# Designing a minibinder for a Roseobacteraceae Mor transcription activator domain-containing protein

Target sequence: MSHLPDNPTPDRPPAPEARPAIRYPRHPAHLDPYIEVLGPELAVSFLVMFGGAPLYFPDDPMGRSSAEHLIGAVRLRELGQRMPSNRVAIPMPKNWLIRALHAEGLSMPQICRTLKTSHSNVKRTLREARQGRYDD

Starting binder: EETEEERQERIFKERRRAVAVIIAALEANRLARAASGEAPSPNSPTEEDFRRFYSFMDWVFSQ

Computed backbone of the complex, before any changes:
């Protein structure tokens, strides 16, 4: 059994290297209420969960909805205040979501399954982002 | 053949599970940044938000 060379141990472990914050792509203007109220991280989850379907925004959430379970009563009320009515068709911005999920570190298969879109569509969208199409 | 109600249930279940994957990725990033001493940005999910996410995942998988 060979003995490995000694590595000096510092008095305290060195801090891990800083991990960069997730850089979210520029979003289209119609997403402003979602991004401004929720922040980009929660907005991605919210849009994946509810996109493409109508959602009810109660004045006084009572703890029963999937939306309240995901974003909490405070943000649900605040988001509802930004809506044109109490029942709103939630957008499903697939091109932005592809780029955002990629920025969050999801794999190509995960993105395809999450958004129910083709591998070729995801590849094309990400290639166009690298070419500056979306000003990300 | 799948009814419309069964189809909506399947879609909703799939979306809940997809959101769980997204939340796990956000949690991993948050923990890595905290380990390096980085402060969270002002609109990032807070510790309370992640507690709600765990509660959300429990709720999802109890359905």

The structures and outcomes described here come from a structural model, so they are plausible predictions that no measurement has verified.

## The binder's loop and first helix

Trial 1 makes S41P in the binder's loop, and computed binding stays about level. Ser41 has no stable partner, whereas the proline rests against target Ala21. Contacts fade elsewhere, including that of binder Glu38 with target Ala18, perhaps cancelling any gain. The starting design remains the reference for comparison.

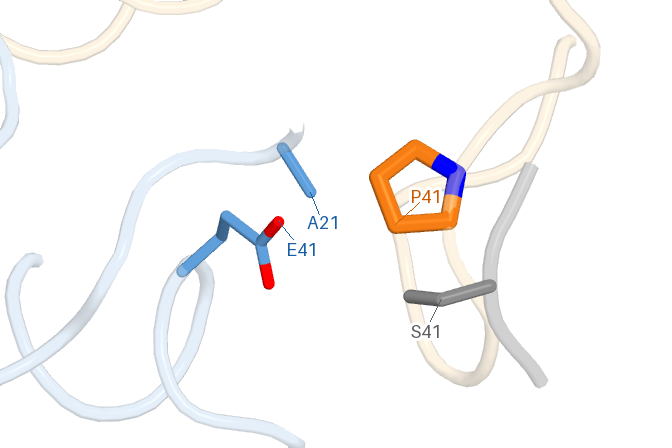
S41P near target Ala21 and Glu41, with the old side chain gray, the new one orange and target residues blue. Each close-up shows one of several predicted models, with close polar atoms joined by dashes; the description keeps to bonds found in a majority of the models.

Trial 2 combines R15F and A35W in the first helix with F56I in the second, and is predicted to bind far more weakly. In the reference, Arg15 hydrogen-bonds to the backbone of target Met49 and Gly51, Phe56 lies against target Met49, His69 and Leu70, and Ala35 has no regular contact. Phenylalanine cannot supply arginine's hydrogen bonds, but the variant has no reliable modelled placement, and no single substitution can be blamed.

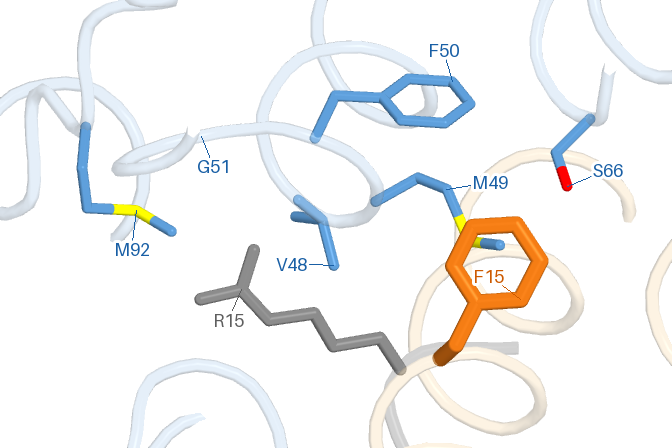
R15F, laid onto the earlier design's pose, with target Val48, Met49, Phe50, Gly51, Ser66 and Met92.

With V21T in the first helix, trial 3 leaves predicted affinity essentially unchanged. Valine sits against target Gln110, while the similarly sized but more polar threonine only grazes it. That contact seems to contribute little.

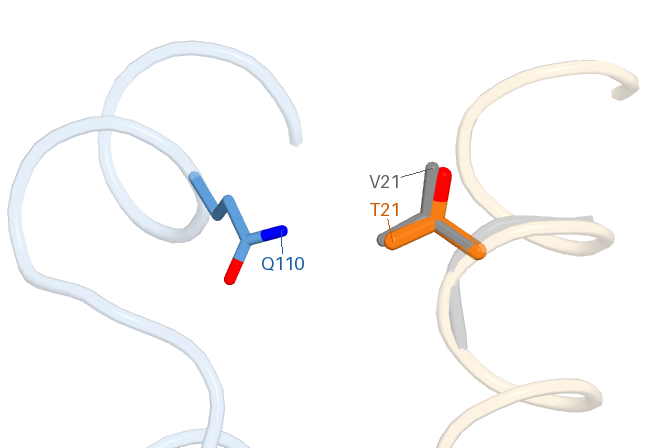
V21T beside target Gln110.

Trial 4, S36A, has no clear effect on computed binding. Ser36, late in the first helix, skims target loop residues Glu17, Ala18 and Arg19, and alanine is similarly loose beside target Pro16 and Ala18. The hydroxyl appears dispensable.

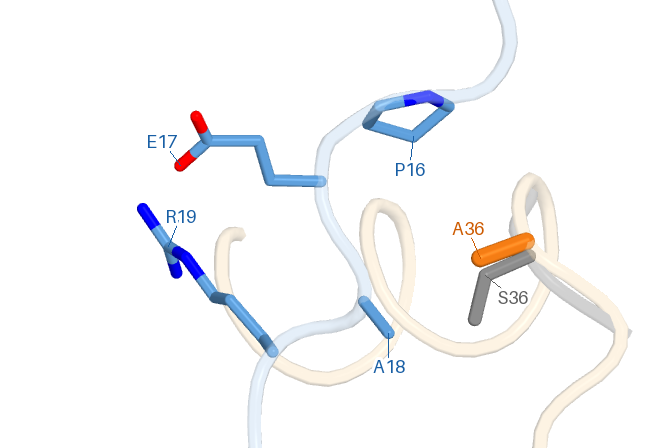
S36A with target Pro16, Glu17, Ala18 and Arg19.

## Around target His69 and the Ala18 to Ala21 loop

R52T, in trial 5, is expected to reduce affinity. From the binder's second helix, Arg52 reaches across target His69, Leu70, Ile71 and Gly72, whereas threonine keeps no lasting contact. The long side chain's reach apparently outweighs any repulsion from nearby target Arg75. Arg52 stays.

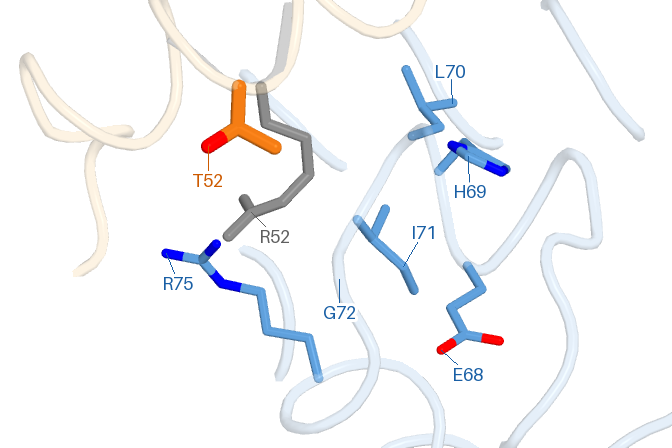
R52T facing target His69, Leu70, Ile71, Gly72 and Arg75.

Trial 6 reverses a first-helix charge with R33E, and predicted binding holds steady. Arg33 hydrogen-bonds to the backbone of target Arg19 and lies against that residue and Ala21. Glutamate keeps only the Ala21 contact, but binder Asn29 gains hydrogen bonds to target Arg19 and the Glu104 backbone, which may compensate.

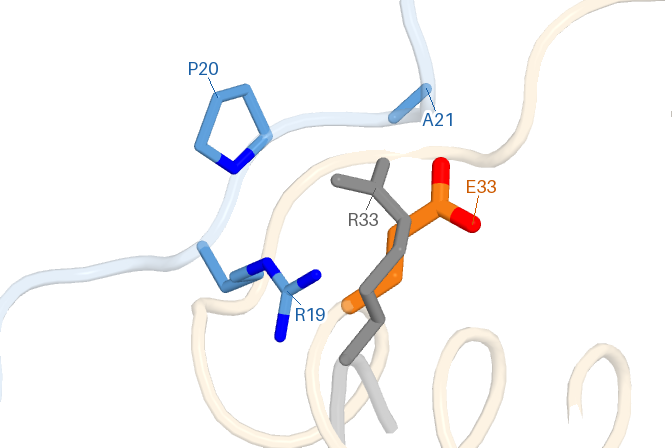
R33E beside target Arg19, Pro20 and Ala21.

In trial 7, R52D, computed binding goes down. Aspartate might seem a good match for target Arg75, yet it forms no salt bridge and merely brushes target His69. Binder Phe53 also loses target Leu70, and binder Phe56 loses target Met49. Together with the threonine result, this suggests that reach matters more than charge at position 52.

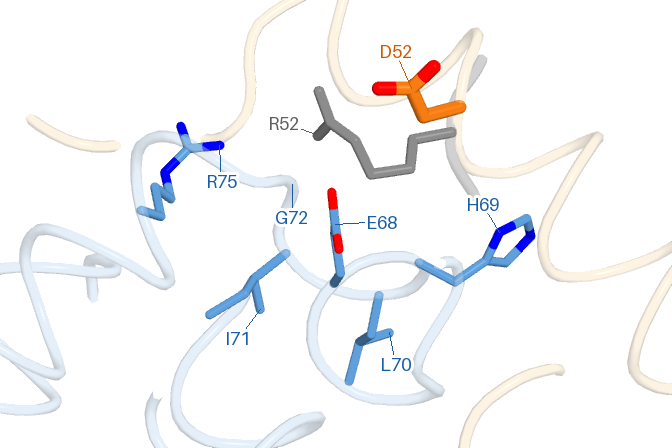
R52D facing target His69, Leu70, Ile71, Gly72 and Arg75.

Trial 8 tries S36T and is predicted to bind about as tightly as the reference. Threonine's extra methyl group accompanies a firmer contact with target Ala18, while binder Phe56 slips off target Met49. Serine, alanine and threonine all seem acceptable here.

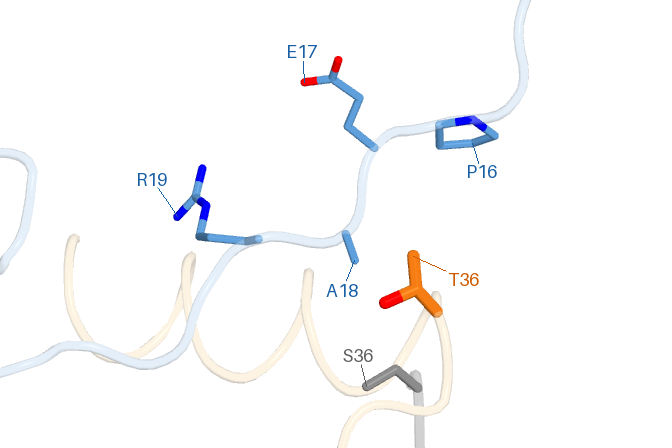
S36T with target Pro16, Glu17, Ala18 and Arg19.

A18P, R33I and A35G, all in the first helix, leave computed binding much the same in trial 9. Binder Pro18 meets target Thr114 as alanine does. Ile33 trades arginine's hold on target Arg19 for nonpolar contact with Pro20, keeping Ala21, and the previously free position 35 now grazes target Ala18. Binder Glu4 gains a salt bridge to target Arg87, but binder Arg7 brings a like charge near it. The starting design is still the reference.

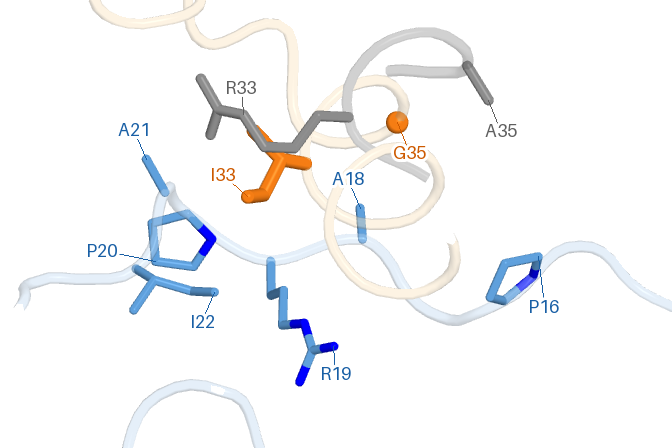
R33I and A35G along target Ala18, Arg19, Pro20 and Ala21.

## Target Gly105, Glu41 and their surroundings

Trial 10 joins A25R in the first helix with S41P and S44A in the loop, and is predicted to bind more tightly. Ala25 hardly reaches target Glu104 and Leu106, whereas arginine hydrogen-bonds to the backbone of target Gly105 and lies against Gly105 and Leu106. Ala44 gives up serine's hydrogen bond to target Glu41, and the formerly unpartnered position 41 only skims that residue.

Elsewhere, binder Arg33 leaves target Arg19 for a salt bridge with Glu41, binder Asn43 hydrogen-bonds to the backbone of target Glu36, and binder Pro45 meets target Leu42. Arg25 is a plausible source of the gain, especially as S41P alone was neutral, but it is never tested separately. All three substitutions enter the new reference.

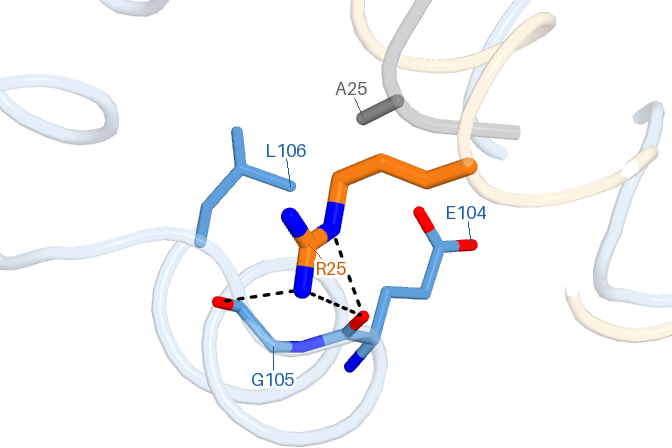
A25R with target Glu104, Gly105 and Leu106.

Computed binding goes down in trial 11, which combines E27L, N43E and F56Y. Position 27, in the first helix, has no steady partner either way. In the loop, Glu43 loses asparagine's hydrogen bond to the target Glu36 backbone, and in the second helix Tyr56 contacts target Leu70 instead of His69. The binder shifts, with its Ala18 leaving target Thr114, Ile22 leaving target Val48 and Arg25 drawing away from target Gly105. The cause cannot be assigned to one substitution, and none is kept.

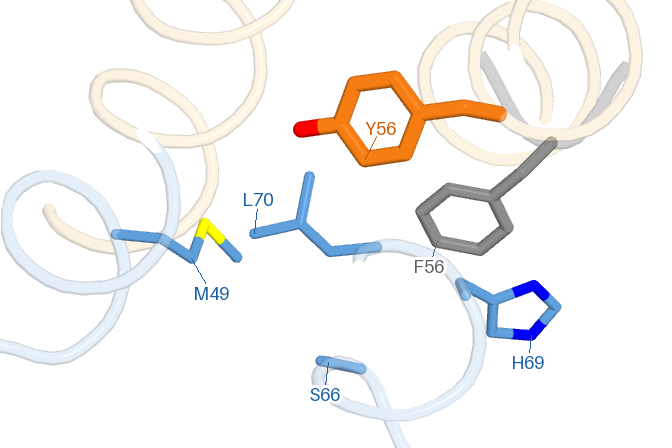
F56Y among target Met49, Ser66, His69 and Leu70.

Trial 12 shortens an acidic side chain in the first helix with E14D, and expected affinity hardly moves. Aspartate preserves glutamate's salt bridge to target Lys116, probably because the flexible lysine can accommodate either length. Glu14 is retained.

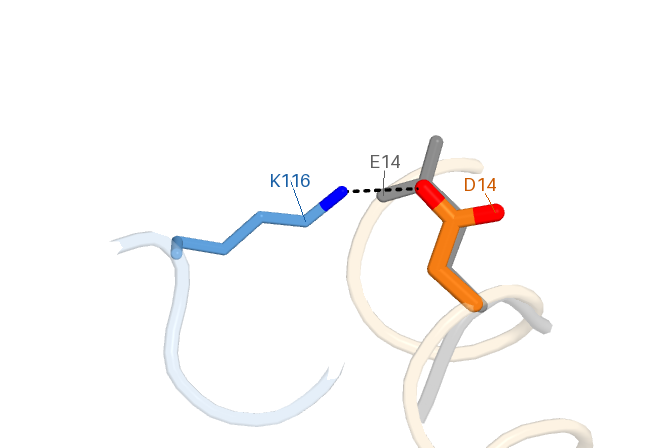
E14D opposite target Lys116.

E38L, in trial 13, is expected to enhance affinity. This loop residue makes only glancing contacts, with target Arg19 and Ala21 as glutamate and with target Ala18 and Arg19 as leucine, so its own interactions do not explain the gain. The effect may be indirect: binder Val19 now meets target Ser45, and binder Arg33 exchanges its salt bridge with target Glu41 for renewed contact and a backbone hydrogen bond at target Arg19. Leu38 joins the reference.

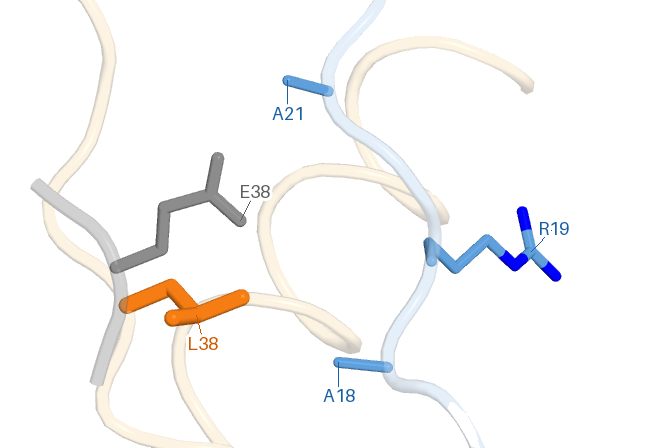
E38L near target Ala18, Arg19 and Ala21.

## Around target Met49 and Lys116

Trial 14, with A18S, L26M and F56G, is predicted to bind more weakly. In the first helix, Ser18 still meets target Thr114 and Met26 still meets target Glu41. Glycine, however, removes the ring that rests on target Ser66 and His69, leaving only a faint touch on His69, and it tends to destabilize helices. Binder Arg33 also lets go of target Arg19. F56G is the likeliest cause, though it is not isolated, and the reference is unchanged.

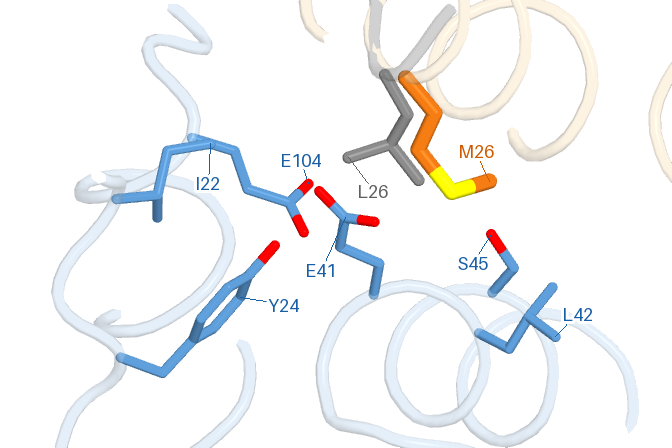
L26M with target Ile22, Tyr24, Glu41, Leu42, Ser45 and Glu104.

With R16L in the first helix, computed binding goes up in trial 15. Both side chains lie against target Met49, and the only other contact change is that binder Arg52 leaves target Gly72. The contacts alone do not account for the gain, but leucine may suit the nonpolar methionine better than a flexible, charged arginine does. R16L is carried forward.

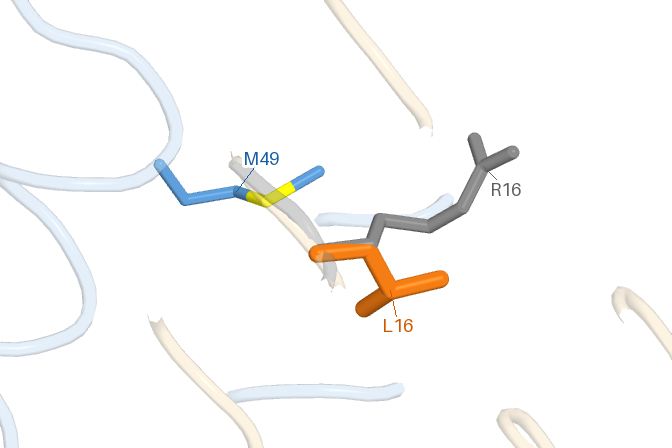
R16L against target Met49.

Trial 16 brings together R15Q, L38M and D49N, which are expected to reduce affinity. Arg15 hydrogen-bonds to the backbone of target Val48, Met49 and Gly51, and the shorter glutamine keeps only the Val48 bond while still touching Met49. In the second helix, Asp49's salt bridge to target Arg75 becomes a hydrogen bond from neutral asparagine. Met38 settles against target Pro20 and Ala21, more closely than leucine meets that loop, but the binder shifts and its Glu14 loses target Lys116. Weakened polar anchors at 15 and 49 could explain the result, though their shares are unknown. The variant is set aside.

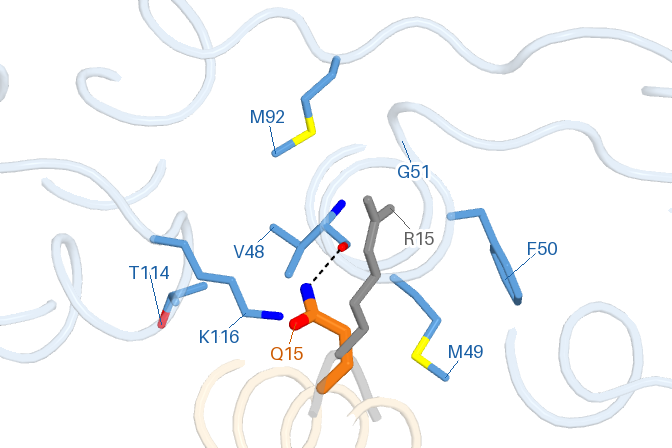
R15Q with target Val48, Met49, Phe50, Gly51 and Lys116.

Trial 17 removes a charge with E14Q, and predicted binding is about the same. The salt bridge to target Lys116 dwindles to a slight touch, suggesting that this ion pair adds little. The reference keeps Glu14.

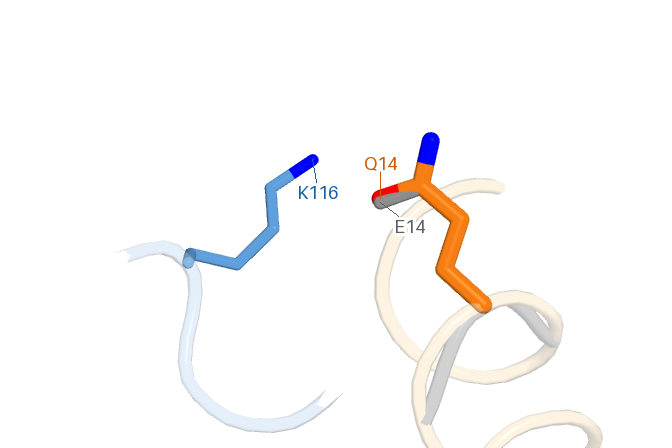
E14Q opposite target Lys116.

## What this target wants from a binder

The best design is the reference from trial 15, carrying R16L, A25R, E38L, S41P and S44A. It is predicted to bind far more tightly than the starting design, and its modelled interface is well defined.

Final binder: EETEEERQERIFKERLRAVAVIIARLEANRLARAASGLAPPPNAPTEEDFRRFYSFMDWVFSQ

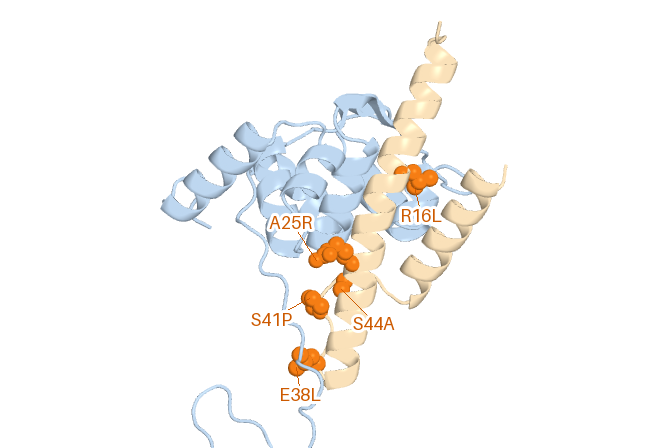
The final complex, with the target pale blue, the binder pale orange and side chains that differ from the start shown as orange spheres.

The predictions favor nonpolar side chains around target Val48, Met49 and Leu101, supplied by binder Phe12, Leu16, Val19 and Ile22. Of these, only position 16 is varied, and there leucine is preferred to arginine. In the second helix, binder Phe53 covers target Leu70, and binder Phe56 covers target Ser66 and His69.

Long arginines that reach the target's backbone are also favored: binder Arg15 at target Val48, Met49 and Gly51, binder Arg25 at target Glu104 and Gly105, and binder Arg52 at target Glu68, His69 and Leu70. The evidence is most direct for Arg52, since the others change only in combinations. The binder's loop does better with leucine than glutamate at 38, while its Asn43 and the second helix's Asp49, paired with target Arg75, appear worth preserving.

Binder positions 14, 21, 33 and 36 tolerate the substitutions tried, with no predicted gain. The modelling argues against short side chains at 52, even one whose charge complements target Arg75. It also advises caution in replacing Arg15 or Phe56, because every combination that does so is predicted to bind more weakly.